Interviewer: One lysine on the target sits between two aspartates of our starting design, a 78-residue minibinder. The target is chromosomal protein CbbY from Ahrensiaceae, or possibly one domain of it.

Target sequence: MTLSAILFGSIGTLVETSEHQRAAFNRAFRDSGLDWNWDQNTYRELLSSSGGAQRITSYAKTRGEEVDANEVHRLKTQHFNSGMEIGGLKPRPGVLEIMRWAAKEGVKTAFVTSTSRDNIEITFKALGNTLTESDFNLVTNAAMTAAPKPAPDIYNLALEKLGISASEAVAVEDTATSLQSPLAAQIATVAFPGANSLGQNYGHAAAVVDRLSVEVITSILLSGDAAGADDRRVAAG

Starting binder: VTELTPEERIELREALLDIIRAAYGGDVFLDDDDVKDANWILDALVDPGADVDESDASALGKSFPEFREAFEEFLERR

Predicted structure:
């Protein structure tokens, strides 16, 4: 087994932005005169199914209220953008160690996301010079595949563009839903839950960690090398 | 149900995101929630029998007729 690439599966594997999103929602609620406050437990439950404006509409319905969800989400997006443009965000624990190690060892790195180009751009603005888009051999976005995560399509595309097989890569994902994408692409995957994805079911991940390390990444290929992967392919009948 | 090629789905989703951006005033960085909303709208447009509440789609603002109009113009061009 040779490690040829490390695939970071979402913004949340590089930097904690979900708390910035939650803060932006709560600020938008205050600006709109709503007495809503999404604490972490509430926000974690709401993240499971909805987009932005749809999430607001669904929540309002549970309270028997009507709101201008588009206007509230517009305000949230403005607050989120302003917060990200201030900058000063740092990569999550172990991310820079992995990126530096990969560069030294000739291991490719990719940022395999199905988010918008806009979101990628503002994320790297928030990171400044600590981690830049050009530090990756490949960065993907929503415009590159029709099927979003959890479909494997964006990971299959990444493997193709990098010219490697799934068995030569380790993926990192931050939520149980997004984890399914690299697993469906047959890629050994580390779960690296963010603040708002703790406690989800990561049972098919090769490891669940609160910090990335070279040891975790490299040990996964050694332990996942084997008959288990072949048994899954054979048994998938 | 309207069948779209993968390339057509991508093009249409990008057009829907442009409509969302315009509804927000144009000088905004759309985030992952906006992509999720665009995918949800797209699913509703391609399968009008899908379990989609039009009032939920209207929560994306006054733009749902614009989304439908953009979709129909897209179909005419393909």
């Amino acid at each position: 087994m040779t490690l040829s690439a490390i695939l970071f599966g979402s913004i949340g594997t590089l930097v904690e932005t979900s708390e910035h999103q939650r803060a932006a929602f709560n600020r938008a609620f205050r600006d709109s005169g709503l007495d809503w406050n999404w604490d972490q437990n509430t926000y974690r439950e709401l993240l499971s199914s909805s987009g932005g404006a749809q999430r607001i509409t669904s929540y309002a319905k549970t309270r028997g209220e009507e709101v201008d969800a588009n206007e509230v989400h517009r305000l949230k997006t403005q607050h989120f953008n302003s917060g990200m443009e201030i900058g000063g965000l740092k990569p999550r624990p172990g991310v820079l160690e992995i990126m530096r190690w990969a560069a030294k060892e000739g291991v490719k790195t990719a940022f395999v996301t199905s988010t918008s180009r806009d979101n990628i751009e503002i994320t790297f603005k928030a990171l400044g010079n600590t981690l830049t888009e050009s530090d990756f051999n490949l960065v993907t976005n929503a415009a590159m595949t029709a099927a979003p995560k959890p479909a494997p399509d964006i990971y299959n595309l990444a493997l193709e563009k990098l010219g490697i097989s799934a068995s030569e890569a380790v993926a990192v994902e931050d939520t149980a839903t997004s984890l399914q994408s690299p697993l469906a692409a047959q890629i050994a995957t580390v779960a690296f839950p963010g603040a708002n994805s703790l406690g989800q079911n990561y049972g098919h991940a090769a490891a669940v960690v609160d910090r990335l390390s070279v040891e975790v990444i490299t040990s996964i290929l050694l332990s996942g090398d084997a008959a288990g992967a072949d048994d899954r392919r054979v048994a998938a009948g | 149900v309207t069948e779209l090629t993968p390339e057509e789905r991508i093009e249409l989703r990008e057009a829907l995101l442009d409509i969302i951006r315009a509804a927000y005033g144009g000088d905004v960085f759309l985030d992952d929630d906006d992509v999720k909303d665009a995918n949800w709208i797209l699913d509703a447009l391609v399968d009008p029998g899908a379990d989609v509440d039009e009032s939920d789609a209207s929560a994306l603002g006054k733009s749902f007729p614009e989304f439908r109009e953009a979709f129909e113009e897209f179909l005419e061009r393909r």

Designer: Every structure and every effect of a substitution here is a computed prediction rather than a measurement.

Interviewer: The first round gives the binder valine in place of Ala23, methionine in place of Asp53 and isoleucine in place of Leu60. On the target, the old residues respectively graze Arg74, form a salt bridge with Lys61 and rest against Ala53. Does this affect binding?

Designer: It seems to: predicted binding weakens sharply, and no reliable pose emerges. Losing the salt bridge may contribute, but the three effects can't be separated. The starting design remains the current lead.

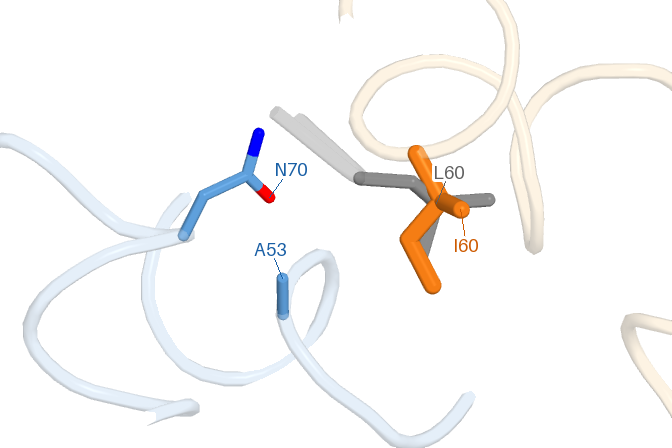
Isoleucine (orange) in place of Leu60 (gray), with target residues Ala53 and Asn70 in blue. Each close-up shows one of several predicted models, with close polar atoms joined by dashes; the text counts only contacts that most of the models share.

Interviewer: Next come leucine in place of Phe29, arginine in place of Lys62 and glutamine in place of Arg68. Only Phe29, in a loop, steadily touches the target, at Asn81, Asp118, Glu121 and Ile122. Which way does binding move?

Designer: Upward: predicted binding improves, and all three carry forward. Leu29 keeps the backbone hydrogen bond to Asn81 and lies against the other three residues. That patch apparently doesn't need an aromatic ring, though no single substitution can take the credit.

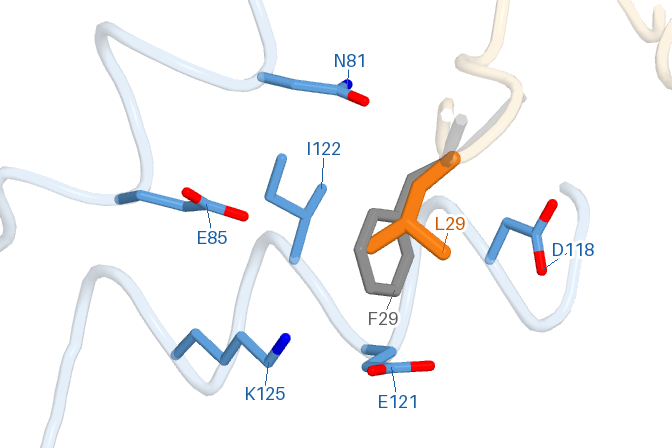
Leucine in place of Phe29, beside target Asn81, Asp118, Glu121 and Ile122.

Interviewer: Take isoleucine in place of Asp31, glutamate in place of Asn39 and asparagine in place of Asp56. Asp31 pairs with target Lys76 and touches Phe80, while Asn39 brushes target Pro148 and Asp56 meets target Thr57. A gain or a loss?

Designer: A large predicted loss, with no dependable placement of the binder. Isoleucine cannot balance the lysine's charge, a plausible cause among the three changes.

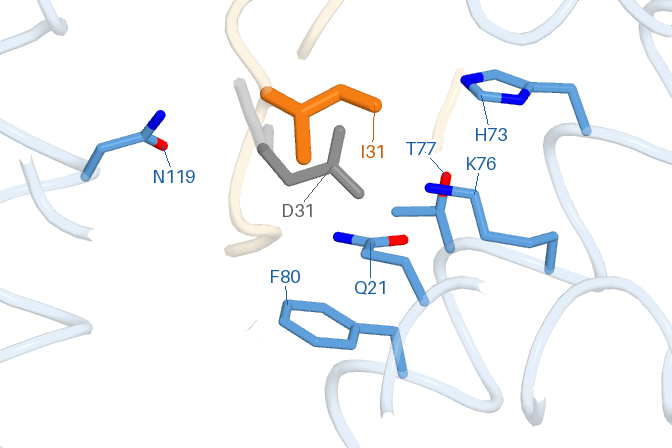
Isoleucine in place of Asp31, near target Gln21, Lys76 and Phe80.

Interviewer: Tell me whether glutamine in place of Asp34 and leucine in place of Asp37 affect binding. From the binder's second helix, Asp34 hydrogen-bonds to target His73 and Thr77, and Asp37 to the target backbone from Gly52 to Gln54.

Designer: They seem to: modelled binding is far weaker, and the pose is uncertain. Backbone amides at the start of a helix suit a carboxylate, and leucine's side chain cannot accept their hydrogen bonds. The glutamine may hurt too.

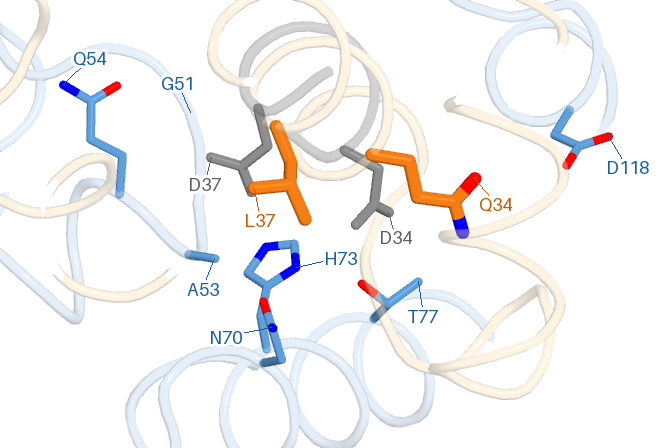
Overlay of leucine in place of Asp37 and glutamine in place of Asp34, with target Ala53, Gln54, His73 and Thr77.

Interviewer: Give me the direction for leucine in place of Val28 and arginine in place of Ala59. The loop valine leans on target Thr77, and the alanine just reaches target Thr57.

Designer: No clear change is predicted, so the current lead stays. Leu28 spreads across target Thr77, Gln78 and Asn81, while Arg59 brings positive charge near target Lys61. Extra packing and repulsion might cancel, or both might matter little.

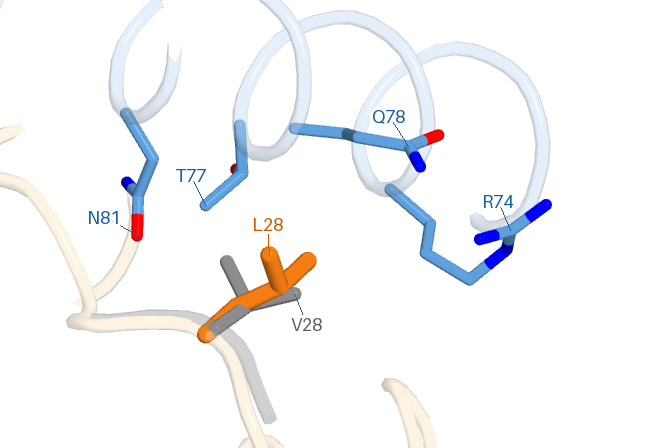
Leucine in place of Val28, beside target Thr77, Gln78 and Asn81.

Interviewer: Would asparagine in place of Asp47, a loop residue with no lasting target contact, be a gain or a loss?

Designer: Neither one, by the prediction, and it isn't kept. The asparagine also stays clear of the target, so this charge probably matters little.

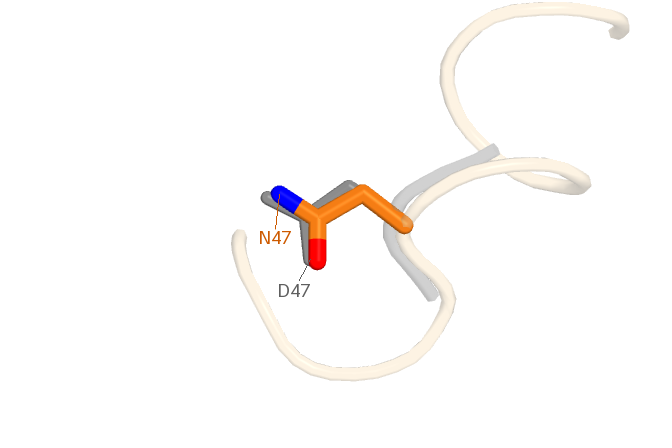
Asparagine in place of Asp47, with no target residue close enough to draw.

Interviewer: Does proline in place of Ala59, that light contact with target Thr57 from the binder's third helix, affect binding?

Designer: It seems to: predicted binding falls steeply. Pro59 meets target Ala53 and Gln54, and its backbone bonds to Asn70. But binder Asp34 loses its bond to target Thr77, and Asp37 its packing against target Gly52 and Ala53. Proline lacks the amide hydrogen a helix uses, so it may shift how the binder sits.

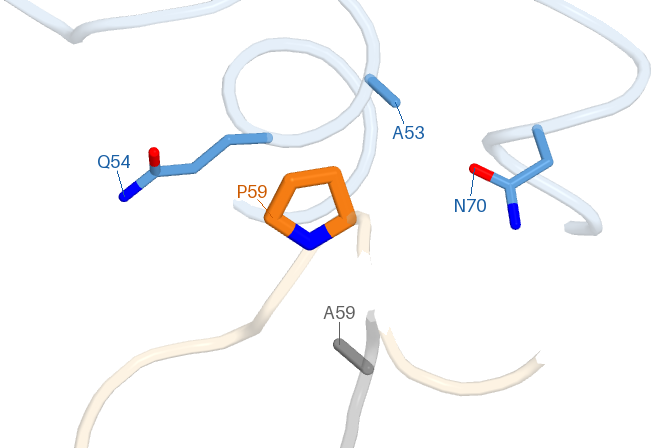
Overlay of proline in place of Ala59, with target Ala53, Gln54 and Asn70.

Interviewer: Now arginine in place of Tyr24 and valine in place of Leu30. The tyrosine, in the first helix, bonds to target His73 and lies against Arg74 and Thr77. The leucine's backbone bonds to target Ser116, Asp118 and Asn119. Which direction?

Designer: Downward: computed binding deteriorates. Arg24 retains only the Arg74 contact, and Val30 gains packing against Asp118 but loses the Asn119 bond. Arginine may be a poor neighbor for another arginine, and valine's branching may strain the loop.

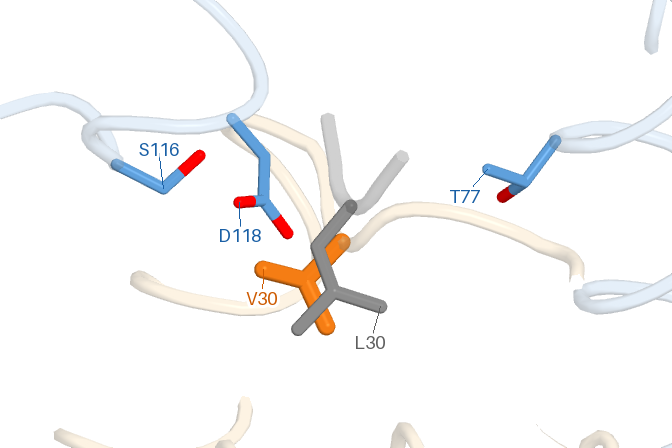
Valine in place of Leu30, near target Thr77, Ser116 and Asp118.

Interviewer: Consider phenylalanine in place of Val28, methionine in place of Asn39 and serine in place of Asp56. The originals meet target Thr77, Pro148 (faintly) and Thr57, respectively. Gain or loss?

Designer: A heavy loss is predicted, leaving no trustworthy pose to inspect. The ring might be too bulky beside Thr77, but either other substitution could be responsible.

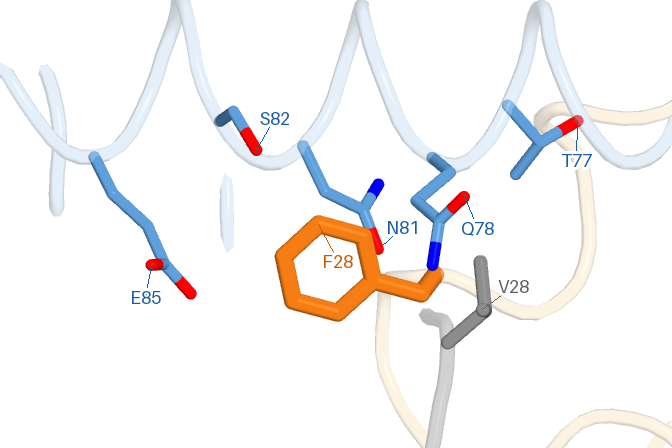
Overlay of phenylalanine in place of Val28, with target Thr77, Gln78 and Asn81.

Interviewer: Tell me whether leucine in place of Arg21 and methionine in place of Lys36 matter. The arginine forms a salt bridge with target Asp118, and the lysine lies against target Gly51.

Designer: They seem to: expected binding weakens greatly. The binder adopts a different pose, with Leu21 off the target and Met36 against target Lys149, Pro150, Thr177 and Ser178. The charged residues may help set the original orientation.

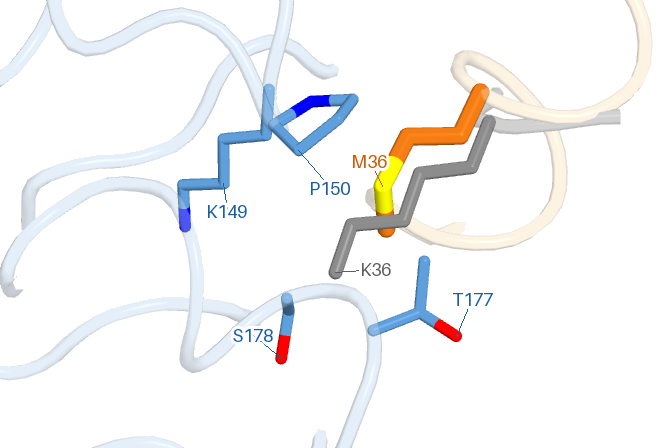
Overlay of methionine in place of Lys36, with target Lys149, Pro150, Thr177 and Ser178.

Interviewer: What direction for lysine in place of Leu30 and glutamate in place of Arg62? Leu30 makes those backbone bonds to target Ser116, Asp118 and Asn119, while Arg62 has no regular partner there.

Designer: Steeply downward in the prediction, with no settled pose. Lysine offers the same backbone groups, so the bonds alone don't explain it. Perhaps the leucine side chain helps shape the loop, though the charge reversal at 62 could also contribute.

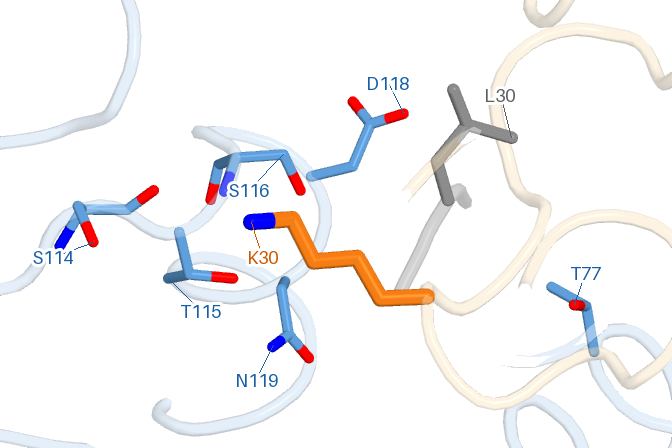
Overlay of lysine in place of Leu30, with target Ser116, Asp118 and Asn119.

Interviewer: Would alanine in place of Ile10, with asparagine in place of Asp56, be a gain or a loss? Ile10, in the first helix, nestles against target Ala143, Thr145 and Ala146, and Asp56 against target Thr57.

Designer: A predicted loss. Ala10 only skims its patch, and Asn56 only skims target Gln54 and Ser58. Looser packing at either position could account for it.

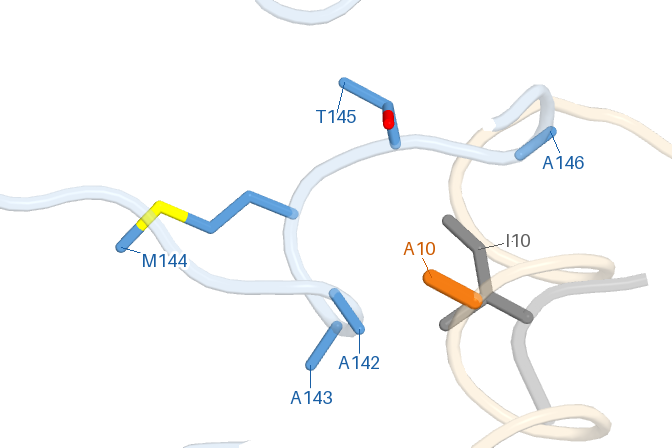
Alanine in place of Ile10, beside target Ala142 through Ala146.

Interviewer: Does isoleucine in place of Thr2 affect binding? The threonine sits near the binder's amino terminus, without stable target contact.

Designer: It seems to: predicted binding improves, and this becomes the current lead. Ile2 has no stable contact either, so the interface doesn't explain the gain.

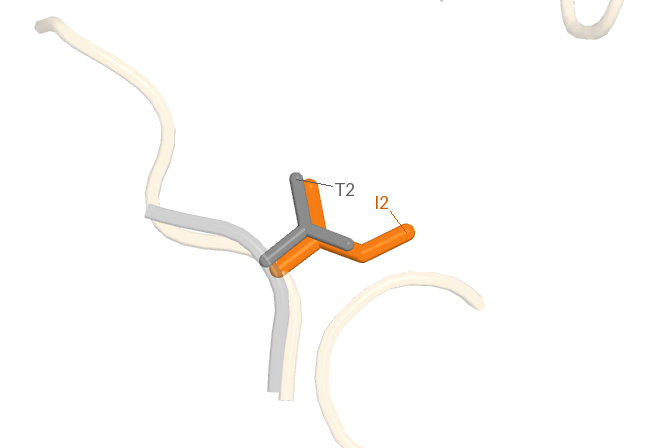
Isoleucine in place of Thr2, with no target residue near enough to show.

Interviewer: Indicate the direction for isoleucine in place of Val28 and lysine in place of Asp31. The valine touches target Thr77, and the aspartate pairs with target Lys76 beside Phe80.

Designer: Far downward, as modelled, and no convincing pose remains. Putting a positive charge opposite Lys76 is the likely problem. Both variants that remove Asp31 fare very poorly, although neither changes it alone.

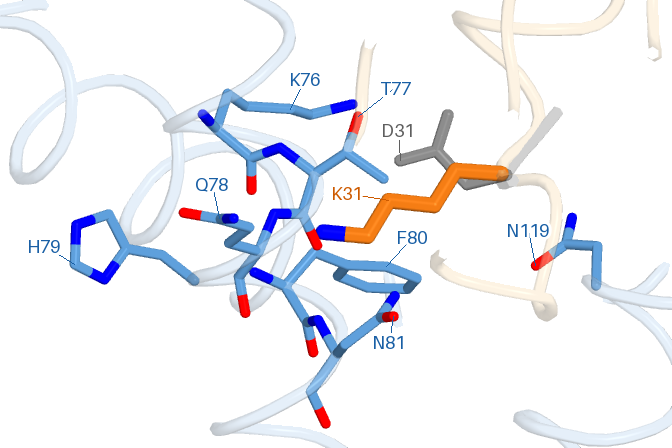
Overlay of lysine in place of Asp31, with target Lys76, Thr77 and Phe80.

Interviewer: Next are aspartate in place of Asn39, which grazes target Pro148, and proline in place of Val52, a loop residue with no consistent target contact. Gain or loss?

Designer: A predicted gain, and both join the current lead. Neither steadily touches the target. Elsewhere, binder Tyr24 trades its hydrogen bond with target His73 for one with Asn70 and adds a backbone bond to Gln78, while binder Asp31 bonds to target Gln21. The effect looks indirect, perhaps through proline stiffening its loop.

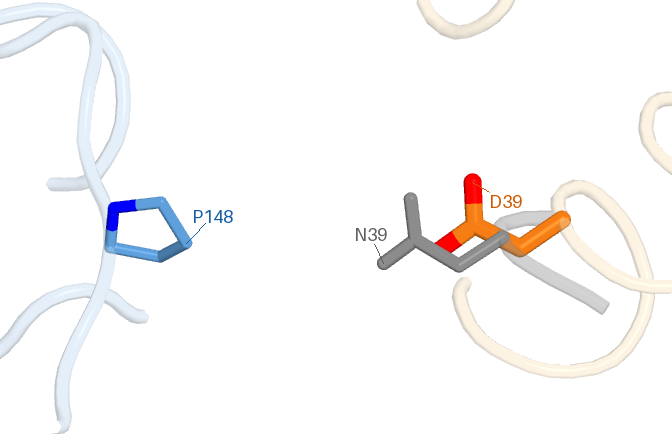
Aspartate in place of Asn39, with target Pro148.

Interviewer: Do valine in place of Ala23, alanine in place of Leu29 and glutamate in place of Asp37 change binding? Ala23 brushes target Arg74, Leu29 covers target Asp118, Glu121, Ile122 and Lys125, and Asp37 fits against target Gly51 through Gln54.

Designer: They seem to: computed binding is much weaker. Val23 still brushes Arg74, but Ala29 misses Glu121 and Lys125, and Glu37 loses the Gly51 packing and the Gly52 bond. Alanine may be too small for its patch and glutamate too long for its niche.

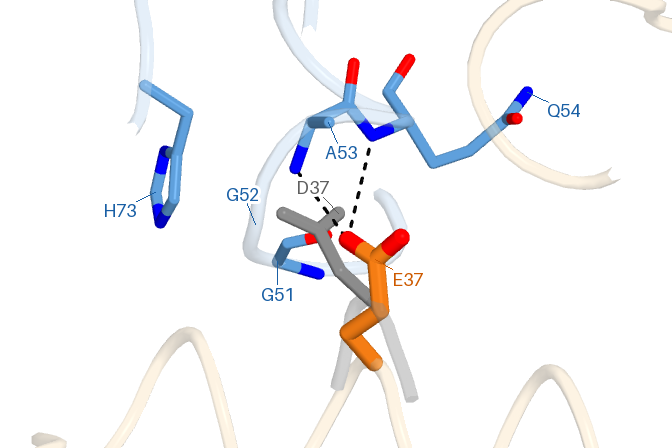
Glutamate in place of Asp37, beside target Gly51 through Gln54.

Interviewer: And the direction for isoleucine in place of Leu29 alone, on that same patch?

Designer: No appreciable change is predicted, so leucine stays. Ile29 keeps the backbone bond to target Asn81 and touches Asp118 and Ile122, but not Glu121 or Lys125. Those outer contacts therefore look dispensable, which weakens the case against alanine in the previous round.

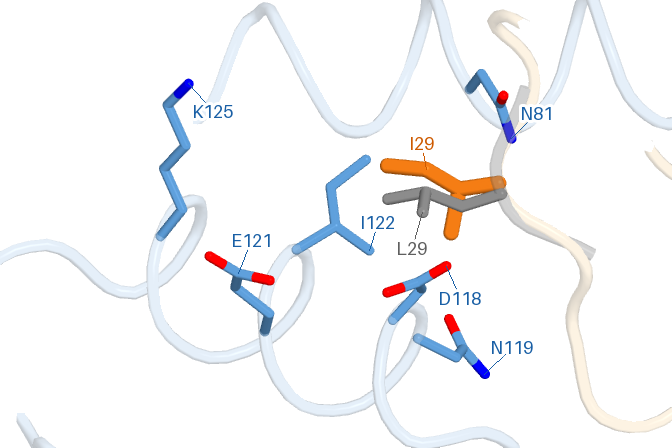
Isoleucine in place of Leu29, with target Asn81, Asp118, Glu121, Ile122 and Lys125.

Interviewer: Would arginine in place of Lys36 and serine in place of Leu60 be a gain or a loss? The lysine runs along the target's Ser49, Ser50 and Gly51 loop, and the leucine sits against target Ala53 and Asn70.

Designer: A large predicted loss, without a credible pose. Serine gives up hydrophobic bulk, and arginine's broader tip may fit the loop poorly. Either could be the cause.

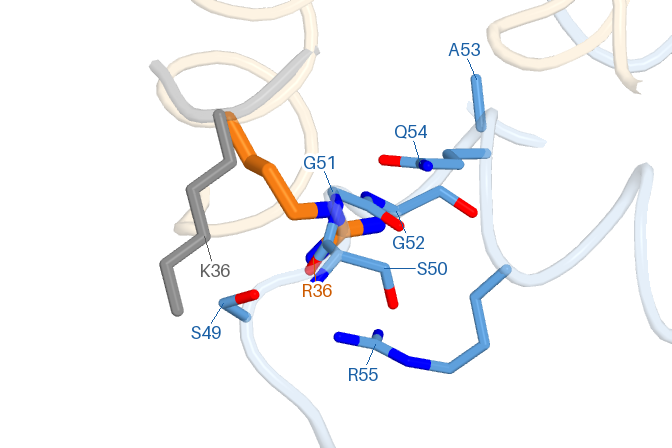
Overlay of arginine in place of Lys36, with target Ser49 through Arg55.

Interviewer: Which design comes out best overall?

Designer: The one from round fifteen, predicted to bind far better than the start, with a confidently modelled interface. It carries Ile2, Leu29, Asp39, Pro52, Arg62 and Gln68.

Final binder: VIELTPEERIELREALLDIIRAAYGGDVLLDDDDVKDADWILDALVDPGADPDESDASALGRSFPEFQEAFEEFLERR

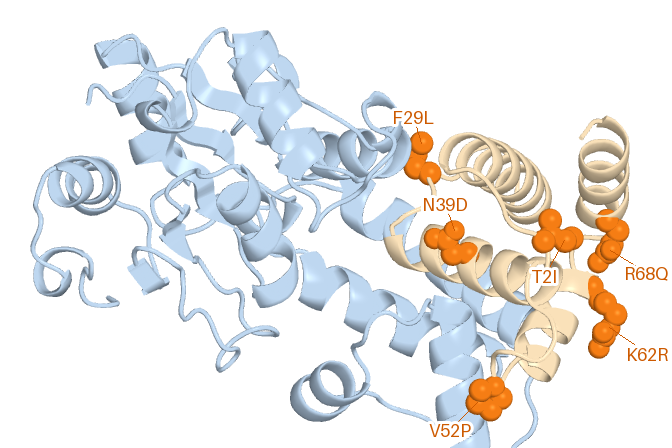
The final complex, with the target pale blue, the binder pale orange and side chains that differ from the start as orange spheres.

Interviewer: So what does this target want from a binder?

Designer: The predictions favor an acidic stretch at the center of the interface. Binder Asp31 pairs with target Lys76, and Asp33 with target Arg55 and Lys76. Asp32 hydrogen-bonds to target Thr115 and Asn119, Asp34 to target His73 and Thr77, and the short Asp37 to the target backbone from Gly52 to Gln54. The case for Asp32 and Asp33 rests on contacts alone.

Around that stretch, they favor leucine or isoleucine at binder position 29, a modest aliphatic side chain at 28, and keeping Tyr24, Leu30, Lys36 and Leu60. Binder Arg21 and Asp56 supply opposite charges for target Asp118 and Lys61.

They argue against proline at binder position 59. Less certainly, because the substitutions come in groups, they also argue against hydrophobic or positive replacements for the central aspartates, lengthening Asp37, shrinking Ile10 or Leu60, and removing the flanking salt bridges.